User: How can a nanobody grip a site where greasy helical side chains lie among charged groups and an exposed strand? It has to cover the oily surface while giving buried polar groups partners. The target is a thioredoxin family protein from Alphaproteobacteria.

Target sequence: MARKLTLGVLMLLTSFLANAAGAWAAELLMFDDPNCVWCRRWTAEIGPGYSRSPEGQQAPLRRIQIRDQSKAGVALARPINATPTFVLVEDGQEVGRIAGYAGKDFFYPMLEELLRKLPEPAPLPGPPLRSTMRLP

Starting nanobody: EVQLVESGGGLVQPGGSLRLSCTASGMISSISRMGWYRQAPGNQRELAATILSSGKPLYADSVKGRFTISRDKNTVYLQMNSLKPEDTAVYYCHLVYDNPGGLQDQYWGQGTQVTVSS

Advisor: The structures and binding outcomes here are all computed by a model, not measured. Numbering is sequential along each chain, with no antibody scheme. Each trial modifies the running best and is compared with it.

User: The first substitution is serine 53 to alanine, in CDR2. The serine hydrogen-bonds to target Glu113. What happens?

Advisor: Predicted binding is about unchanged, so the starting design stays. Alanine only grazes that glutamate, while binder Leu52 gains contact with target Pro109. The serine's bonds appear dispensable.

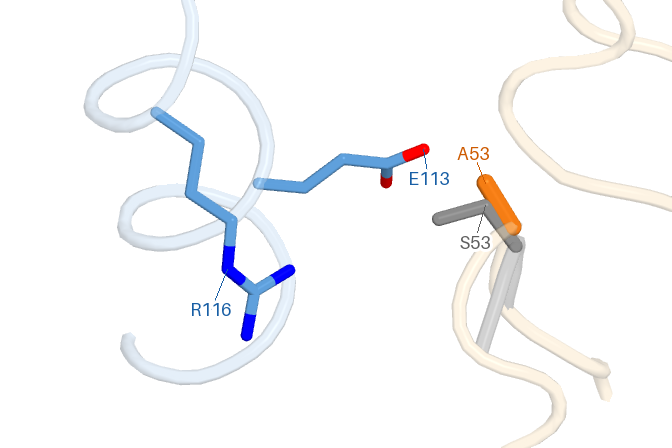
Serine 53 to alanine near target Glu113 and Arg116, with the old side chain gray, the new one orange and target residues blue. These views use one predicted model apiece and draw its polar contacts as dashes; only those that persist from model to model count as bonds in the text.

User: What about tyrosine 59 to glutamate in CDR2, with leucine 103 to arginine in CDR3? The tyrosine brushes target Phe106, and the leucine brushes target Ala77 and Glu94.

Advisor: The pair is expected to make little difference and is not kept. Binder Arg103 hydrogen-bonds to the target's Glu94 backbone, but contacts with target Pro109 and Met110 are lost elsewhere, perhaps cancelling the gain.

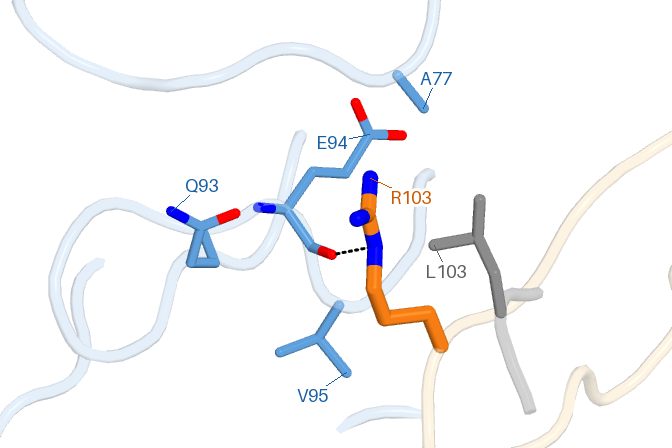
Leucine 103 to arginine beside target Ala77, Gln93, Glu94 and Val95.

User: Next come leucine 52 to tryptophan in CDR2 and glycine 102 to arginine in CDR3. The leucine rests against target Glu113; the glycine has no lasting contact.

Advisor: This design is predicted to bind far better and becomes the running best. The tryptophan lies on target Pro109 and Met110, and the arginine makes a backbone hydrogen bond with target Lys117. Binder Ser32 replaces Ser53 in bonding to target Glu113. A broad ring plausibly suits that nonpolar patch, though this trial cannot divide the credit.

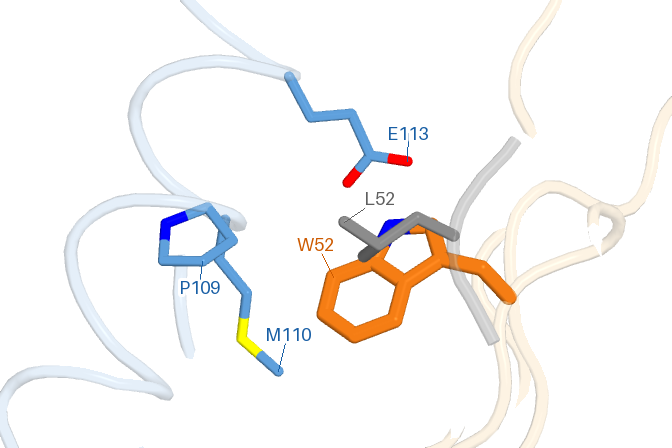
Leucine 52 to tryptophan beside target Pro109, Met110 and Glu113.

User: And leucine 58 to valine? This CDR2 leucine lies against target Asp105 and Phe106.

Advisor: It is expected to help, and it is carried forward. Valine touches the same residues, and binder Trp52 now also reaches target Glu113, while some CDR3 bonds to target Lys117 disappear. The contacts do not clearly explain the gain.

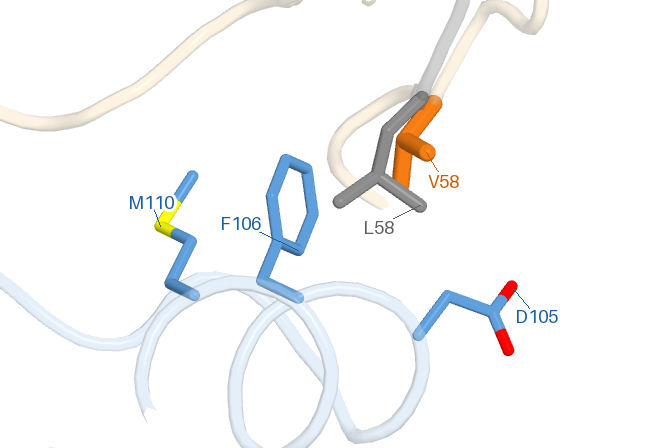
Leucine 58 to valine near target Asp105, Phe106 and Met110.

User: Suppose we combine valine 58 to isoleucine, asparagine 99 to glutamine, glycine 101 to valine and arginine 102 to glutamine. The valine touches target Asp105 and Phe106. In CDR3, the asparagine and glycine make backbone hydrogen bonds with target Lys117, and the arginine now forms a salt bridge with target Glu90.

Advisor: The set is predicted to impair binding severely and is dropped. The model cannot place this nanobody reliably. Losing the arginine's charge or the glycine's flexibility could matter, but neither is isolated.

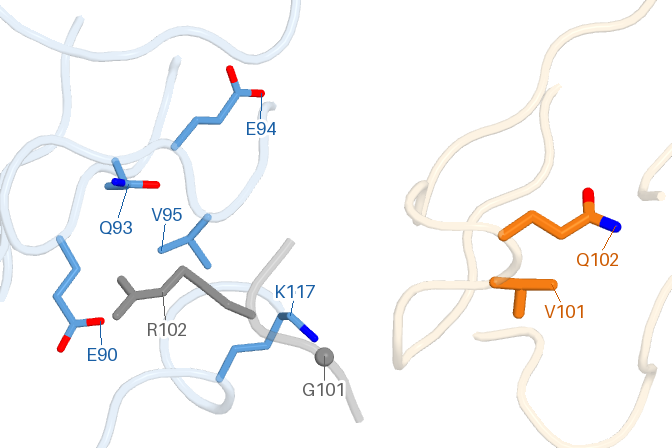
Arginine 102 to glutamine and glycine 101 to valine, laid onto the earlier design's pose near target Glu90, Gln93, Glu94, Val95 and Lys117.

User: What of serine 32 to isoleucine in CDR1, with glutamine 106 to glutamate in CDR3? The serine hydrogen-bonds to target Glu113, the glutamine to the target's Arg97 backbone.

Advisor: Together they are expected to hurt badly, so neither is kept. The new glutamate forms a salt bridge with target Arg78. Isoleucine sits against target Glu113 without bonding, and binder Gln104 loses its bond there too. Crowding a carboxylate with hydrocarbon may be the cost.

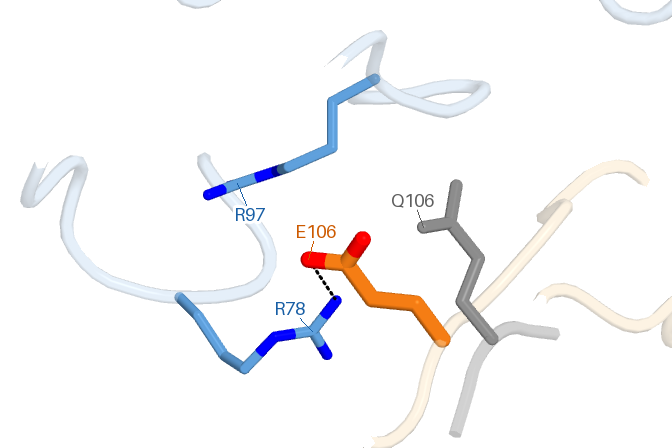
Glutamine 106 to glutamate near target Arg78 and Arg97.

User: Now glutamine 106 to glutamate is paired with leucine 103 to phenylalanine. The glutamine bonds to the target's Arg97 backbone, and the leucine now sits snugly against target Ala77 and Glu94.

Advisor: This variant is predicted to bind worse and is set aside. The glutamate forms salt bridges with target Arg78 and Arg97, but the ring trades target Ala77 for Val95, and binder Asn99 and Gly101 lose their bonds to target Lys117. The bulkier ring may displace the loop.

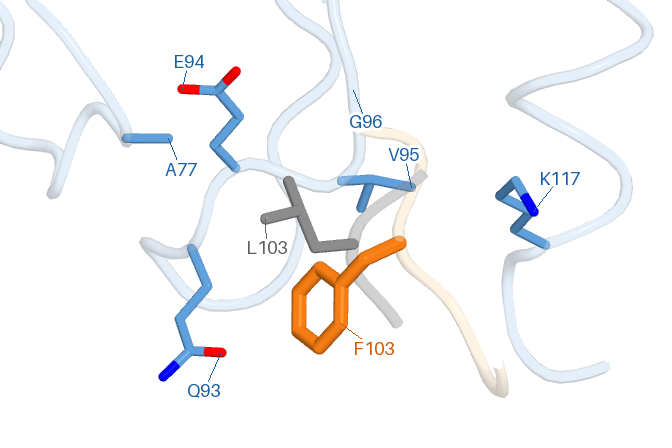
Leucine 103 to phenylalanine among target Ala77, Gln93, Glu94, Val95, Gly96 and Lys117.

User: How about valine 58 to leucine with leucine 103 to isoleucine? The valine touches target Asp105 and Phe106, the leucine target Ala77 and Glu94.

Advisor: They are expected to hurt, leaving the running best in place. Binder Leu58 keeps only target Phe106, and binder Ile103 only target Glu94. Isoleucine branches nearer the backbone and may fit less well, but either substitution could be responsible.

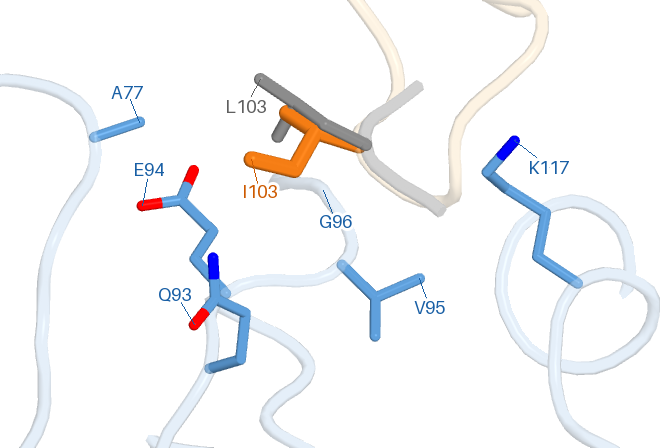
Leucine 103 to isoleucine among target Ala77, Gln93, Glu94, Val95, Gly96 and Lys117.

User: And leucine 103 to glycine alone, removing the side chain that meets target Ala77 and Glu94?

Advisor: Binding is predicted to be far worse, and the leucine stays. No dependable arrangement of the complex emerges. Glycine probably both sacrifices packing and loosens the loop.

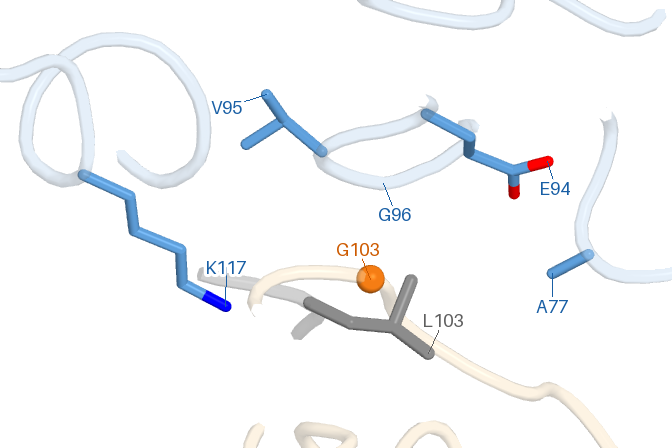
Leucine 103 to glycine near target Ala77, Glu94, Val95, Gly96 and Lys117.

User: Consider serine 32 to threonine with tyrosine 59 to isoleucine. The serine bonds to target Glu113, and the tyrosine skims target Phe106.

Advisor: The pair is predicted to impair binding and is not adopted. Isoleucine makes no persistent contact. Threonine touches target Glu113 but lacks the hydrogen bond, possibly because its methyl group turns the hydroxyl away. Either loss could count.

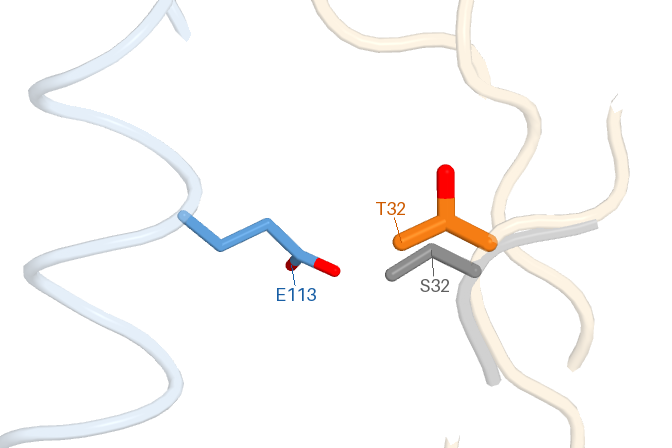
Serine 32 to threonine beside target Glu113.

User: Another trial combines serine 32 to glycine, threonine 50 to proline, tyrosine 59 to leucine and leucine 103 to methionine. The serine bonds to target Glu113, and the leucine meets target Ala77 and Glu94. The CDR2 threonine and tyrosine graze target Phe106, the threonine also Met110.

Advisor: These are expected to hurt greatly and are discarded. The binding geometry becomes uncertain. Proline could distort the binder's strand and glycine removes a hydroxyl, but the cause cannot be singled out.

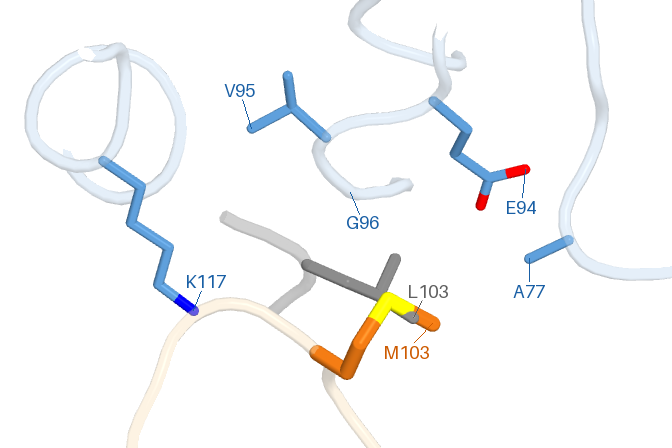
Leucine 103 to methionine near target Ala77, Glu94, Val95, Gly96 and Lys117.

User: What does arginine 33 to leucine do? This CDR1 arginine lies along target Met110 and forms a salt bridge with target Glu113.

Advisor: The variant is predicted to bind much worse, so arginine is retained. The model finds no convincing placement. Leucine offers hydrocarbon for the methionine but nothing for the glutamate, suggesting that arginine's charge and reach matter.

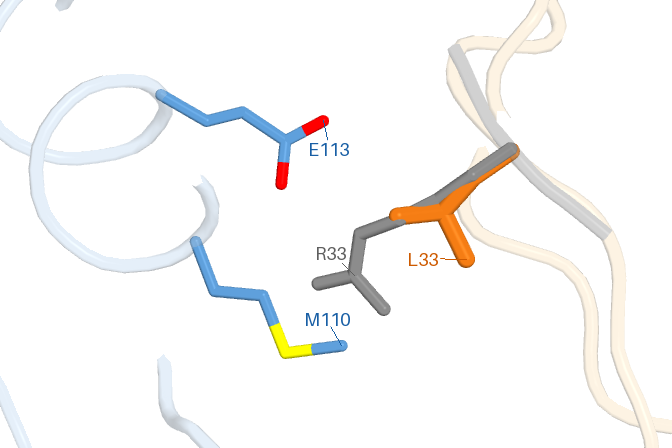
Arginine 33 to leucine, laid onto the earlier design's pose beside target Met110 and Glu113.

User: And arginine 102 to leucine? The arginine bonds to both the backbone and the carboxylate of target Glu90.

Advisor: This is predicted to impair binding sharply and is rejected. Leucine merely brushes target Val95 and Lys117. Short and uncharged, it presumably cannot tether CDR3 to that glutamate.

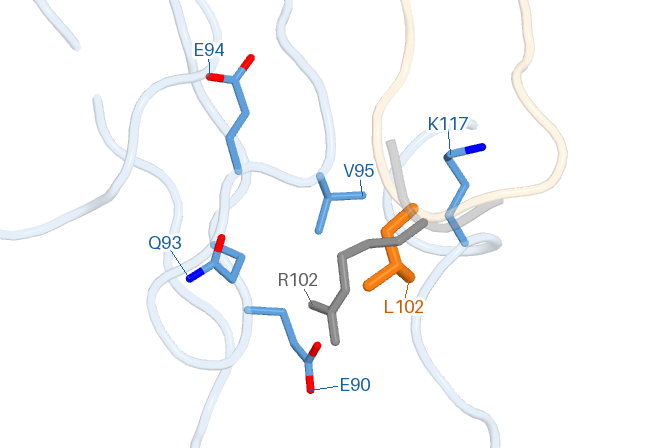
Arginine 102 to leucine near target Glu90, Gln93, Glu94, Val95 and Lys117.

User: What about tryptophan 52 to leucine? The ring covers target Pro109, Met110 and Glu113.

Advisor: The reversal is expected to hurt a great deal, and tryptophan stays. Leucine keeps target Pro109 and Glu113 but misses Met110. The nanobody shifts, and its framework residues Tyr37 and Gln44 lose bonds to target Ala99 and Thr83. The ring seems to help seat the whole binder.

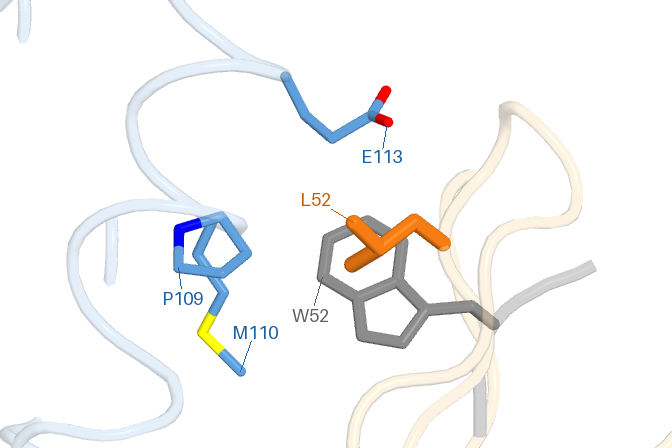
Tryptophan 52 to leucine beside target Pro109, Met110 and Glu113.

User: Take threonine 50 to valine, tryptophan 52 to glutamine, valine 96 to asparagine and asparagine 99 to tyrosine. The threonine grazes target Phe106 and Met110, and the tryptophan covers target Pro109, Met110 and Glu113. In CDR3, the valine brushes target Glu113 and the asparagine bonds to target Lys117.

Advisor: Far worse binding is predicted, and none is kept. The complex is too uncertain for contacts to be read. Losing the tryptophan is a likely contributor, given the previous trial.

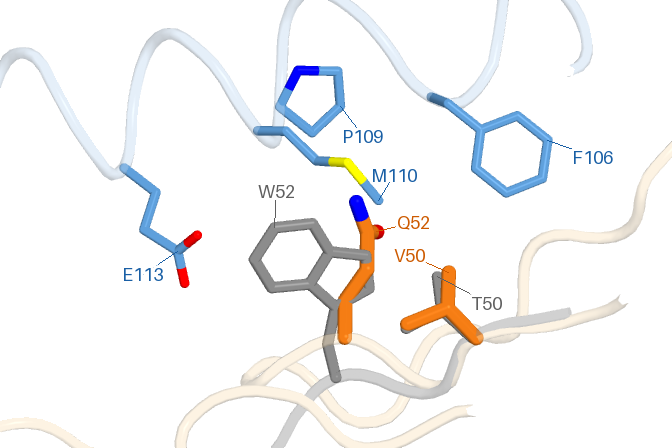
Tryptophan 52 to glutamine and threonine 50 to valine, laid onto the earlier design's pose near target Phe106, Pro109, Met110 and Glu113.

User: How does glycine 101 to alanine fare? The glycine makes a backbone hydrogen bond with target Lys117.

Advisor: It is expected to hurt, so glycine remains. The bond survives, leaving the contacts no explanation to offer. The loop may prefer a backbone shape that glycine adopts more easily.

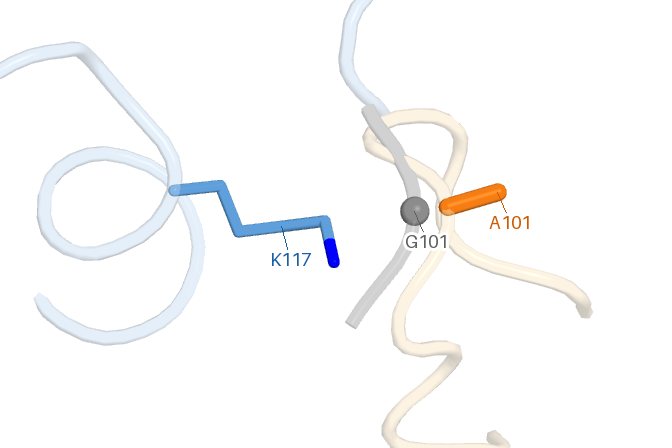
Glycine 101 to alanine beside target Lys117.

User: Now come serine 29 to phenylalanine, valine 58 to leucine, asparagine 99 to threonine and glutamine 106 to glutamate. The CDR1 serine has no regular contact. The valine touches target Asp105 and Phe106, the asparagine bonds to target Lys117, and the glutamine to the target's Arg97 backbone.

Advisor: The combination is predicted to improve binding and becomes the running best. Binder Phe29 and Thr99 make no lasting contact, the leucine keeps valine's partners, and the glutamate rests on target Arg97. Framework Gln44 gains contacts with target Cys36, Val37 and Trp38, hinting at better seating. No substitution can be credited alone, and those at 58 and 106 also appear in variants predicted to bind worse.

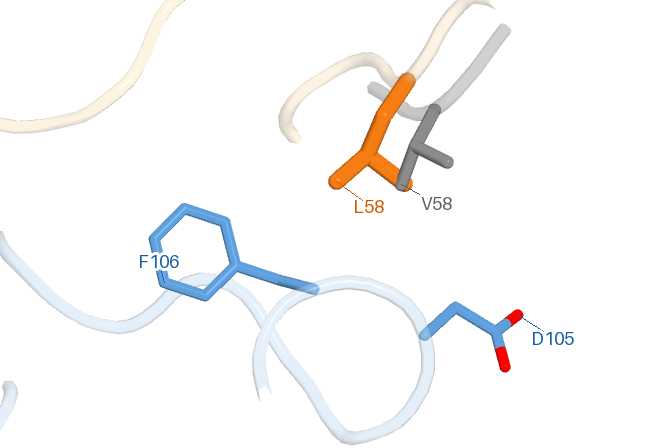
Valine 58 to leucine beside target Asp105 and Phe106.

User: And arginine 102 to tyrosine, where the arginine pairs with target Glu90?

Advisor: That design is predicted to bind worse and is not kept. Tyrosine only skims target Val95 and Lys117. As with leucine here, the missing salt bridge is the likely cause.

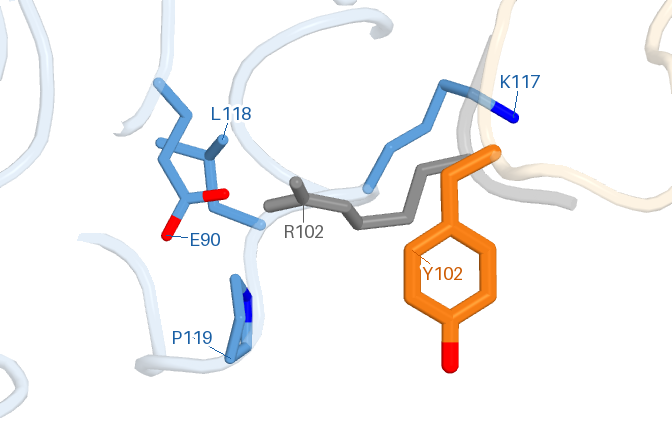
Arginine 102 to tyrosine near target Glu90, Lys117, Leu118 and Pro119.

User: Which design is best overall, and what does this target want?

Advisor: The best carries serine 29 to phenylalanine, leucine 52 to tryptophan, asparagine 99 to threonine, glycine 102 to arginine and glutamine 106 to glutamate, with position 58 back at leucine. It is predicted to bind far better than the start, with a confidently modelled interface.

Final sequence: EVQLVESGGGLVQPGGSLRLSCTASGMIFSISRMGWYRQAPGNQRELAATIWSSGKPLYADSVKGRFTISRDKNTVYLQMNSLKPEDTAVYYCHLVYDTPGRLQDEYWGQGTQVTVSS

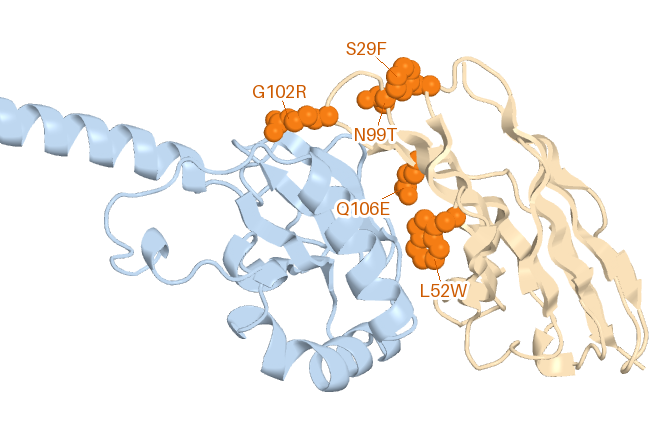
The final complex, with the target pale blue, the binder pale orange and side chains that differ from the start as orange spheres.

The predictions favor a broad aromatic ring at binder position 52, over target Pro109 and Met110, and arginines at binder positions 33 and 102, paired with target Glu113 and Glu90. They also favor binder Leu103 against target Ala77 and Glu94, and glycine at 101. Less firmly, they favor a small hydrogen-bond donor at binder position 32, facing target Glu113. Binder position 58 takes leucine or valine beside target Phe106, depending on context. Framework contacts with target Trp38, Thr83 and Ala99 extend the modelled interface, though no trial substitutes the binder residues making them.

The predictions argue against shrinking the tryptophan, replacing either arginine with an uncharged residue, or removing the side chain at 103. They also warn against adding salt bridges at the expense of close packing and existing hydrogen bonds.